A nanobody against a Thermococcus Nitrosopumilus output domain

The starting design was a 121-residue nanobody (VHH) that could not be placed with confidence on its target, a Nitrosopumilus output domain-containing protein from Thermococcus. All structures here were predicted, and each effect came from comparing computed interfaces rather than from measurement.

Target sequence: MSSAEDIVVRAVTYAVEKANPTLKNLLEFHLKTTTGKGYELAYEDPKMFKEAVSKLFGEYSGRLLEMLIISYFKEKVGLKENIEDLEDLVEYVKKIYGE

Starting design: EVQLLESGGGLVQPGGSLRLSCAASGFSLDFHTMSWVRQAPGKGPEWVSGIKPGDGSTYYADSVKGRFTISRDNSKNTLYLQMNSLRAEDTAVYYCARSIKKNNMYRIDYRGQGTLVTVSS

Backbone model:
Amino acid sequence: MSSAEDIVVRAVTYAVEKANPTLKNLLEFHLKTTTGKGYELAYEDPKMFKEAVSKLFGEYSGRLLEMLIISYFKEKVGLKENIEDLEDLVEYVKKIYGE
Amino acid sequence: EVQLLESGGGLVQPGGSLRLSCAASGFSLDFHTMSWVRQAPGKGPEWVSGIKPGDGSTYYADSVKGRFTISRDNSKNTLYLQMNSLRAEDTAVYYCARSIKKNNMYRIDYRGQGTLVTVSS
């Protein structure tokens, strides 16, 4: 796992676990059964990840989770710049931490 | 604001031990590769040790392997370097560094002011 992928996955799983620890296992199972991927999907294909989250929890809850992921990421890496959505977060991480 | 503050340096006899600390603020240590870099008088910087985010895999320069141990305490957001069996050639200013990997290259984006370690009789 690259540093960039690791950072994204850790930000996502941290946010999910803080929202509800039971949710972490449920979402992982849903991702694996519907896409064949675990949380690495958030890095590899953030649009597909967001679609899977929305199918499980609804669009509103999916957007709230997305905002939480972004918020925790910014806090954990000390970032002041605005990030609008998960796709932008992944692109930022690739630029700064990726290969 | 990202800050790194090293401490714990001092004068020690050969064979002695020191533990360096690096207090971090403005970010969480476990989200970055953290490293210790040292610079001896009149020489260029030398990478000493690193610890990766997540599982905390550790890496060491051959010159310090078996003698130095890098660790972190995420609850205190503090990085450590335990230095044992110190030698005169370990004399240097030791810097705590935050690193990113970009284009398959290791790069330091933040570094502290350093703490001096002098190994001398």

Residues are numbered sequentially along each chain, not by an antibody scheme. Each variant was made from the baseline, the best design up to that point, and compared with it.

Variant 1. For F31W/N103Y/N104H, the predicted call was enhanced binding. A defined pose emerged, with Trp31 in CDR1 lying against target Ile7, Arg10, Ala11, Lys76 and Val77, and its backbone hydrogen-bonded to target Tyr97. Tyr103 and His104 in CDR3 made no persistent contact. The broad indole plausibly anchored the binder on these helices, although the three mutations were not separated here. All were carried forward as the new baseline.

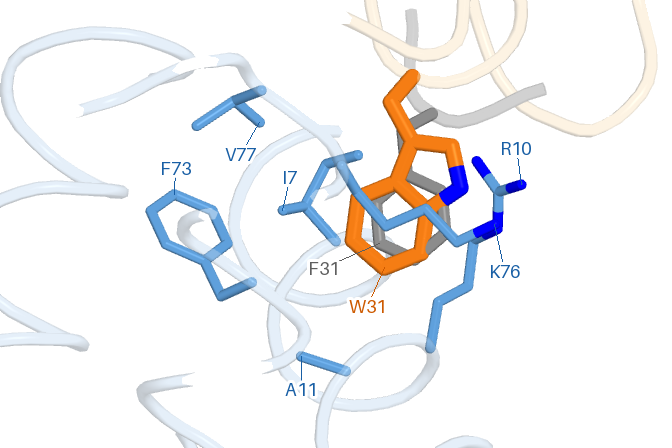
F31W among target Ile7, Arg10, Ala11, Phe73, Lys76 and Val77, with the old side chain gray, the new one orange and target residues blue. The close-ups each come from a single predicted structure, whose polar contacts are dashed; only those that persist from model to model count as bonds in the text.

Variant 2. Under S28A, predicted binding to the target was unaffected. Ser28 in CDR1 had formed a main-chain hydrogen bond with the backbone of target Lys76, which needed no hydroxyl. Alanine kept that bond and added some packing against the lysine, but the baseline stayed as it was.

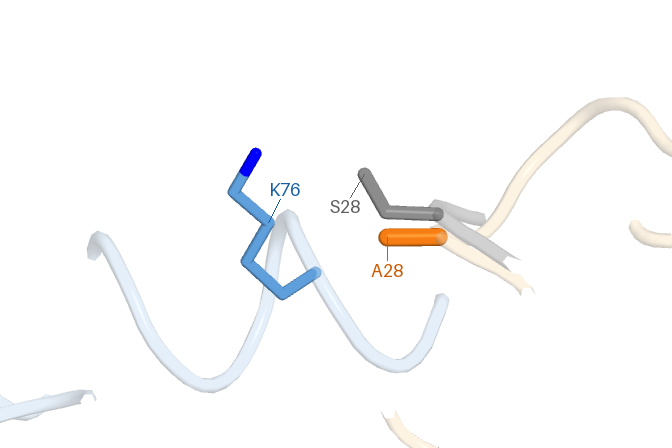
S28A beside target Lys76.

Variant 3. The S28A/K52R/G54L variant's engagement with the target was predicted to remain steady. Ala28 behaved as before. In CDR2, Leu54 rested against target Asp6, Ile7 and Arg10, a surface glycine had only grazed, while Arg52 gave up the lysine's salt bridge to target Glu99 and merely brushed target Ser3. Hydrogen bonds were also lost from the binder's Asp30 backbone to target Arg10, and from binder Lys101 to the backbone of target Gly98 and Glu99. Gains and losses may have cancelled, and nothing was kept.

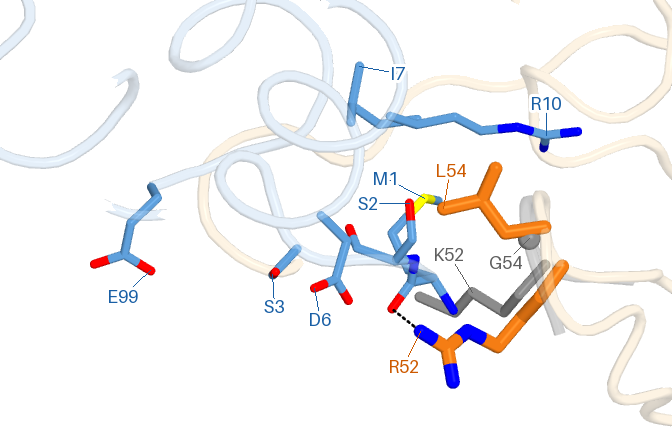
G54L and K52R near target Ser3, Asp6, Ile7, Arg10 and Glu99.

Variant 4. The modelled complex with the W31F/H32F/G54L variant held together less tightly than the baseline. No reliable pose remained, so the new contacts could not be read. Phenylalanine offered a smaller ring than Trp31 and could not reproduce the hydrogen bond to target Tyr97 made by His32, a CDR1 residue that had also leaned on target Val77 and Tyr97. Either change may have contributed, and the set was dropped.

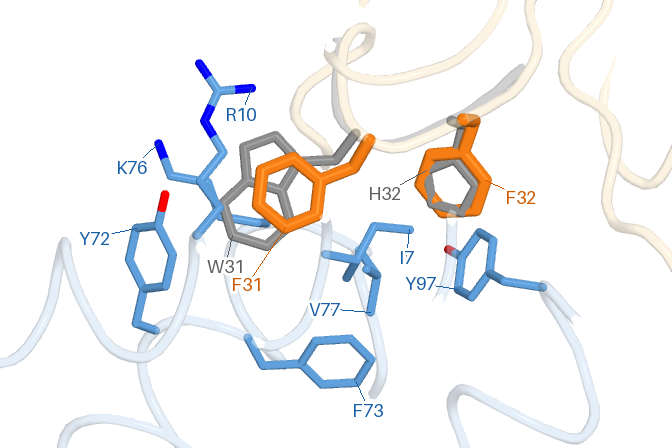
W31F and H32F with target Ile7, Arg10, Lys76, Val77 and Tyr97.

Variant 5. The S28G variant was expected to bind about as well as the baseline. Even without a side chain, position 28 held its backbone bond to target Lys76. Nearby, binder His32 exchanged packing on target Tyr97 for a hydrogen bond to the backbone of target Val77. Serine was retained.

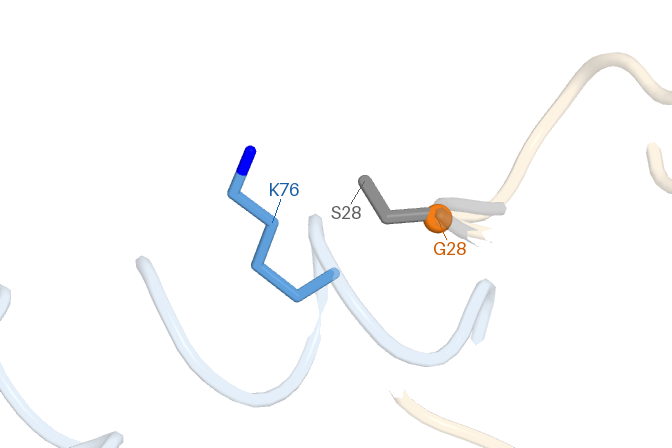
S28G next to target Lys76.

Variant 6. For W31R, the prediction was greatly reduced binding. Tryptophan had covered a patch including target Ile7, Ala11 and Val77, and with arginine the binder no longer had a dependable placement. A flexible cation probably suited neither those nonpolar residues nor the positive charges of target Arg10 and Lys76 beside them. Trp31 stayed.

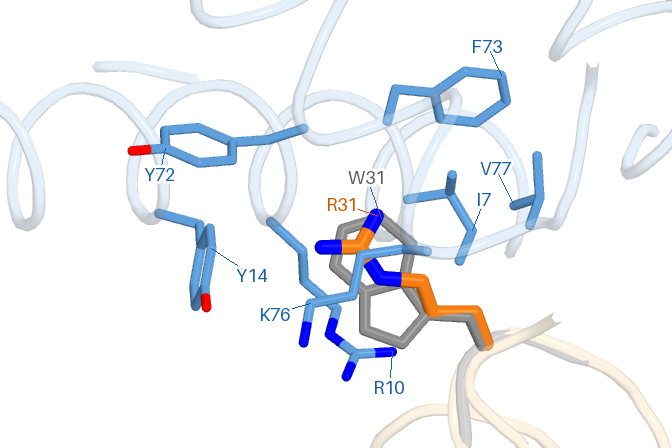
W31R laid onto the earlier design's pose, with target Ile7, Arg10, Phe73, Lys76 and Val77.

Variant 7. Under S28D, computed binding was essentially unchanged. Aspartate preserved the backbone bond to target Lys76, packed against that residue and formed a salt bridge with it. Surface ion pairs often repay little more than the cost of shedding water, which may be why this one brought no benefit. It was not adopted.

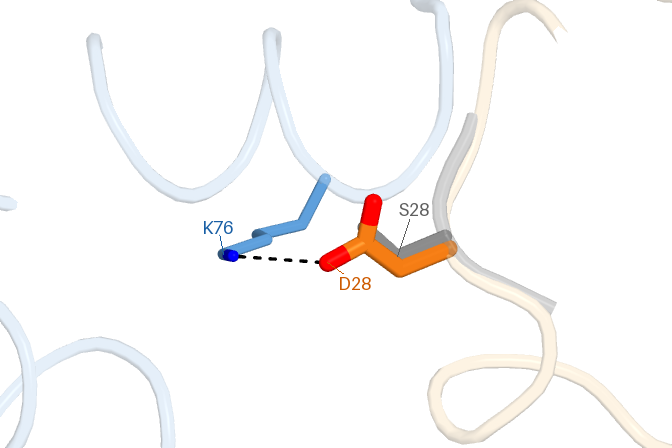
S28D alongside target Lys76.

Variant 8. The H32S/K52R/G54L variant's engagement was predicted to intensify greatly. Ser32 gave up the histidine's contacts with target Val77 and Tyr97, Arg52 hydrogen-bonded to target Ser3 in place of the lysine's bridge to target Glu99, and Leu54 again covered target Asp6, Ile7 and Arg10. Binder Asp30 lost its backbone bond and salt bridge to target Arg10, and binder Lys101 its bond to the backbone of target Glu99. The same CDR2 pair had brought no gain alongside the neutral S28A in variant 3, which pointed to H32S as important in this combination. A smaller residue may have let the loops settle better, though the contacts did not show how. This became the baseline.

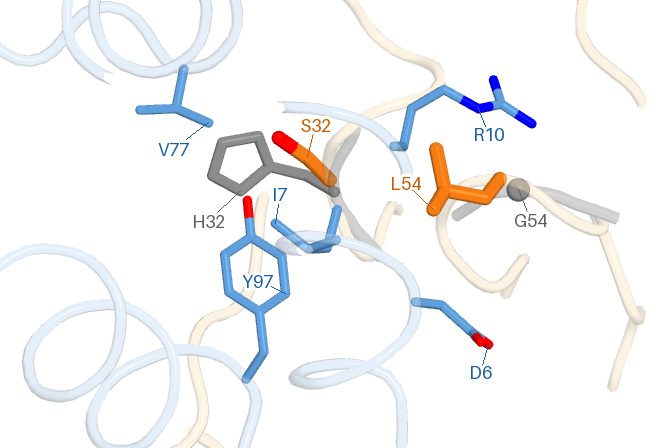
G54L and H32S with target Asp6, Ile7, Arg10, Val77 and Tyr97.

Variant 9. The complex with the R52N variant was predicted to be less tight than the baseline. Asparagine, probably too short to reach, lost the arginine's hydrogen bond to target Ser3, and neighboring binder Pro53 came off target Tyr97. Binder Asp30 regained its backbone bond and salt bridge to target Arg10, evidently without making up the difference. Arg52 was kept.

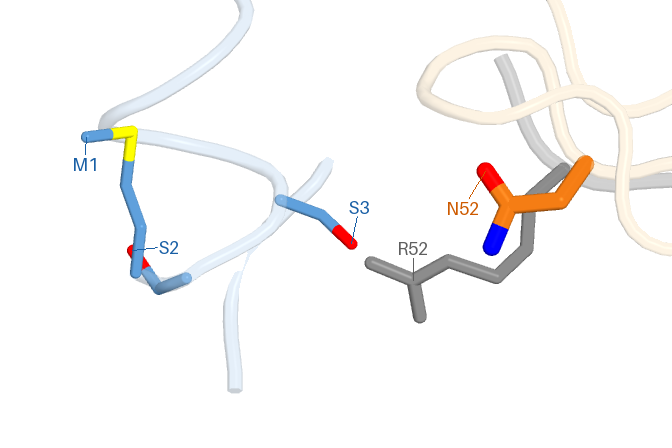
R52N near target Met1, Ser2 and Ser3.

Variant 10. The R98W variant was expected to bind far less avidly than the baseline. Arg98 in CDR3 had donated a hydrogen bond to the backbone of target Val77, at the end of a helix, whereas tryptophan made only glancing contact there. Free carbonyls at a helix end suit a positive donor, and the rigid indole presumably could not fill that role. The mutation was discarded.

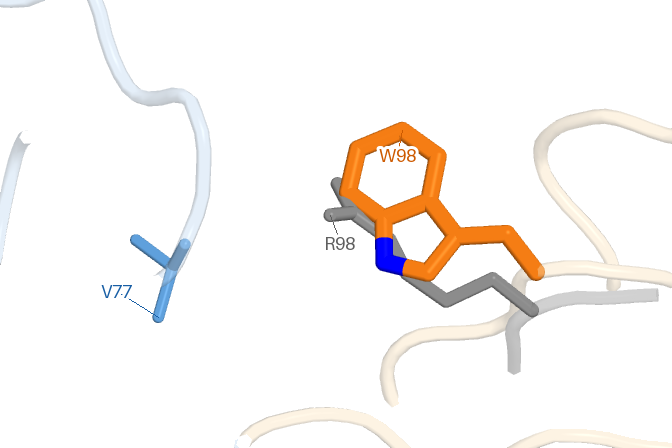
R98W beside target Val77.

Variant 11. For K102R, the predicted call was no effect on binding. Lysine and arginine at this CDR3 position both only skimmed target Lys95. The swap preserved the charge at the rim of the interface and created no new interaction, and the baseline stood.

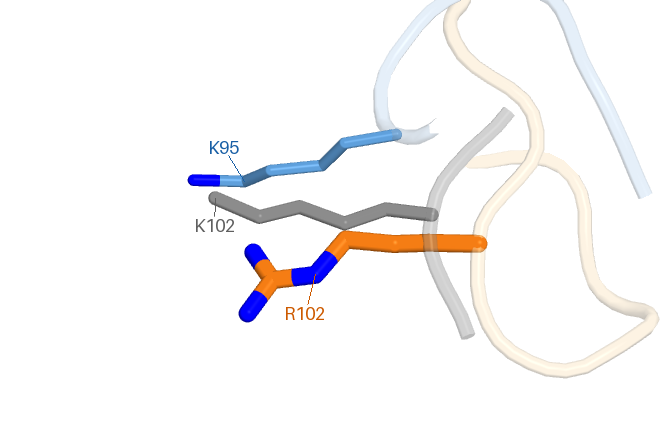
K102R near target Lys95.

Variant 12. Under D30E, modelled binding to the target was better. Asp30 in CDR1 had no lasting contact in the baseline, while glutamate formed a salt bridge with target Arg10. The extra methylene probably let the carboxylate reach the arginine with the loops in their current arrangement. Although binder Trp31 lost its packing on target Val77, the variant became the baseline.

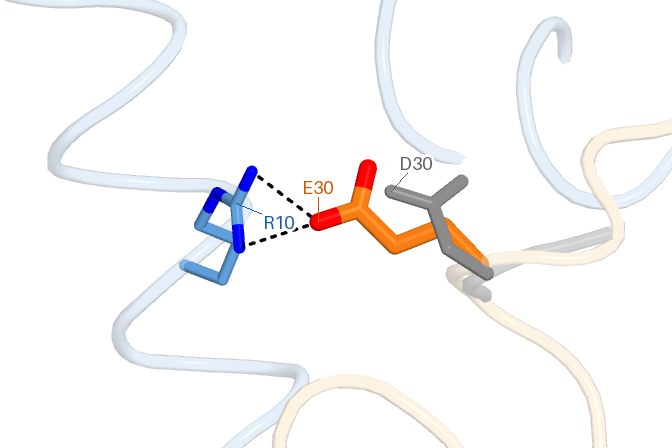
D30E with target Arg10.

Variant 13. The W31F variant's engagement was predicted to fade. Phenylalanine kept the backbone bond to target Tyr97 and still lay against target Ile7, Arg10 and Lys76, but it lost target Ala11 and Phe73 and met target Tyr72 instead. The smaller ring seemed to fill the site less completely. This single change supported a role for tryptophan in the gain of variant 1, and Trp31 remained.

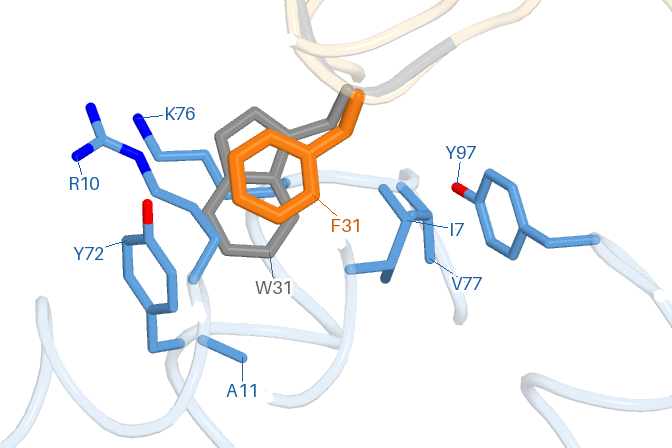
W31F among target Ile7, Arg10, Ala11, Tyr72, Lys76 and Tyr97.

Variant 14. The computed complex with the G26Y/S28A/R98P variant was far less tight than the baseline. Tyr26 in CDR1 hardly reached target Glu75 and Gly78, much like glycine, and Ala28 kept the serine's contacts. Pro98 lost the hydrogen bond to target Val77, while binder Pro53 gained packing on target Ser3 and Ile7. Given variant 10, removal of Arg98 was the likeliest cause, though replacing Gly26 could also have strained CDR1. None was kept.

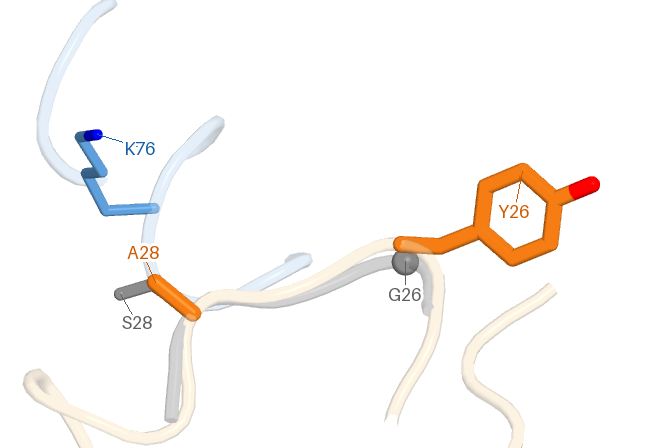
S28A and G26Y with target Lys76.

Variant 15. The Y103N variant was expected to bind about as well as the baseline. Neither residue made sustained contact with the target from this CDR3 position. Since restoring the original asparagine had no clear cost, Tyr103 had probably been a passenger in variant 1. It stayed in the unchanged baseline.

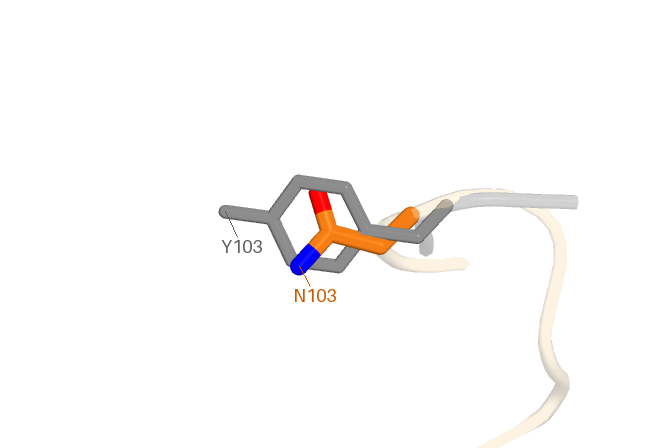
Y103N, with no target residue close enough to be drawn.

Variant 16. For S28Y/R52N/R98M, the prediction was sharply reduced binding. The pose became uncertain, leaving no new contacts to interpret. The arginines that had bonded to target Ser3 and Val77 were both gone, and replacing either had already been unfavorable. Whether a bulky Tyr28 beside target Lys76 added to the damage could not be told. The set was rejected.

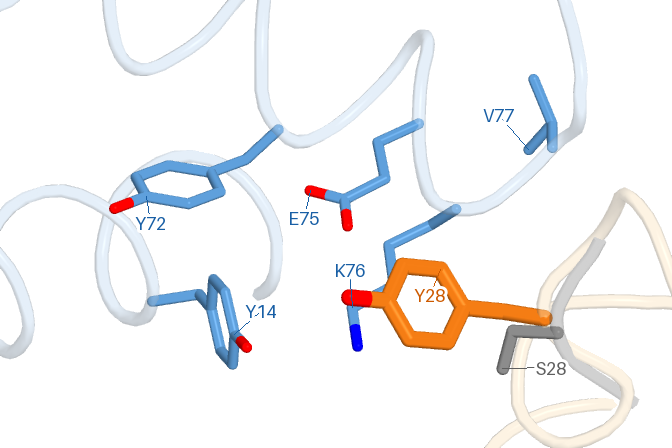
S28Y laid onto the earlier design's pose, with target Tyr14, Tyr72, Glu75, Lys76 and Val77.

Variant 17. Under R52K/L54G/S99E, predicted binding was far worse. Lys52 traded the bond to target Ser3 for the old salt bridge to target Glu99, and binder Trp31 regained target Val77, but Gly54 gave up the leucine's packing on target Asp6, Ile7 and Arg10. The binder's own Glu99, in CDR3, found no stable partner on the target, like the serine before it. Losing Leu54 was a plausible cause, although the new charge might also have disturbed CDR3. The baseline was retained.

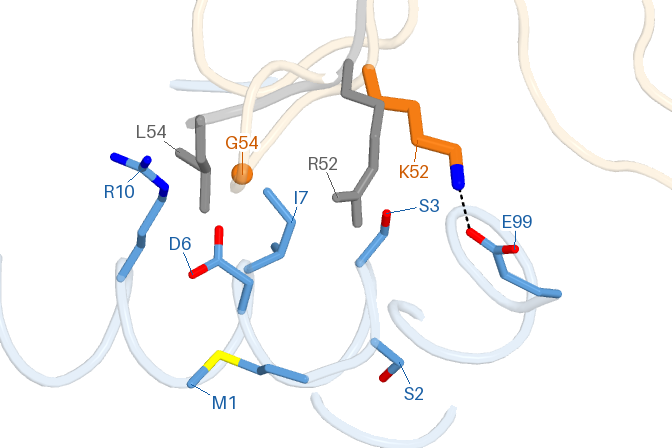
L54G and R52K near target Ser3, Asp6, Ile7, Arg10 and Glu99.

Variant 18. The S28A/W31F/R52K variant's engagement was expected to weaken. Ala28 preserved the contacts with target Lys76, Phe31 again exchanged target Ala11 and Phe73 for Tyr72, and Lys52 lost the bond to target Ser3 without gaining another. W31F alone had given a similar decline, so no separate cost could be assigned to the lysine. These mutations were not carried forward.

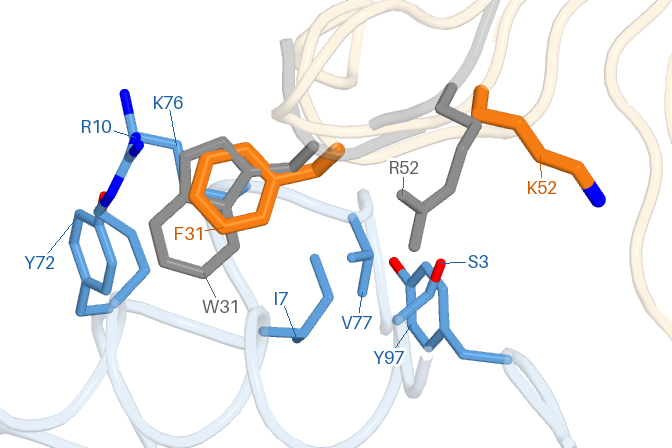
W31F and R52K with target Ser3, Ile7, Arg10, Tyr72, Lys76 and Tyr97.

The best design overall was variant 12, carrying D30E/F31W/H32S/K52R/G54L/N103Y/N104H. Its interface was modelled with confidence, and it was predicted to bind far better than the start.

Final design: EVQLLESGGGLVQPGGSLRLSCAASGFSLEWSTMSWVRQAPGKGPEWVSGIRPLDGSTYYADSVKGRFTISRDNSKNTLYLQMNSLRAEDTAVYYCARSIKKYHMYRIDYRGQGTLVTVSS

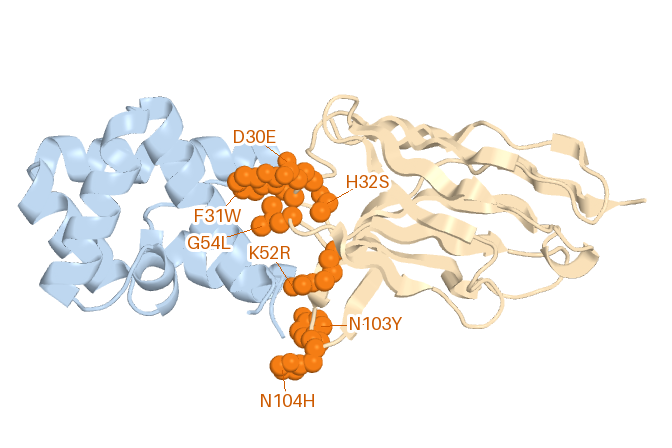
The whole final complex, with the target pale blue, the binder pale orange and the side chains that differ from the start as orange spheres.

The predictions favored a binder built around tryptophan at position 31, set against target Ile7, Arg10, Ala11, Phe73 and Lys76, and arginine at 98, bonded to the backbone of target Val77. They also favored glutamate at 30 to reach target Arg10, and a combination of small serine at 32, arginine at 52 for target Ser3 and leucine at 54 across target Asp6, Ile7 and Arg10. Binder Phe27 on target Val77, Pro53 on target Tyr97, and Ile100 and Lys101 along the target's C-terminal residues completed the interface, though none of these was varied.

Position 28 bonded through its backbone and accepted glycine, alanine or aspartate, and the single swaps at 102 and 103 made little difference. The changes to avoid, by these predictions, were a smaller ring or a positive charge at 31, asparagine at 52, replacement of Arg98 and, less certainly, glycine at 54 or glutamate at binder position 99. A new salt bridge was no guarantee of better predicted binding, and was best sought with the nonpolar packing and backbone hydrogen bonds left largely intact.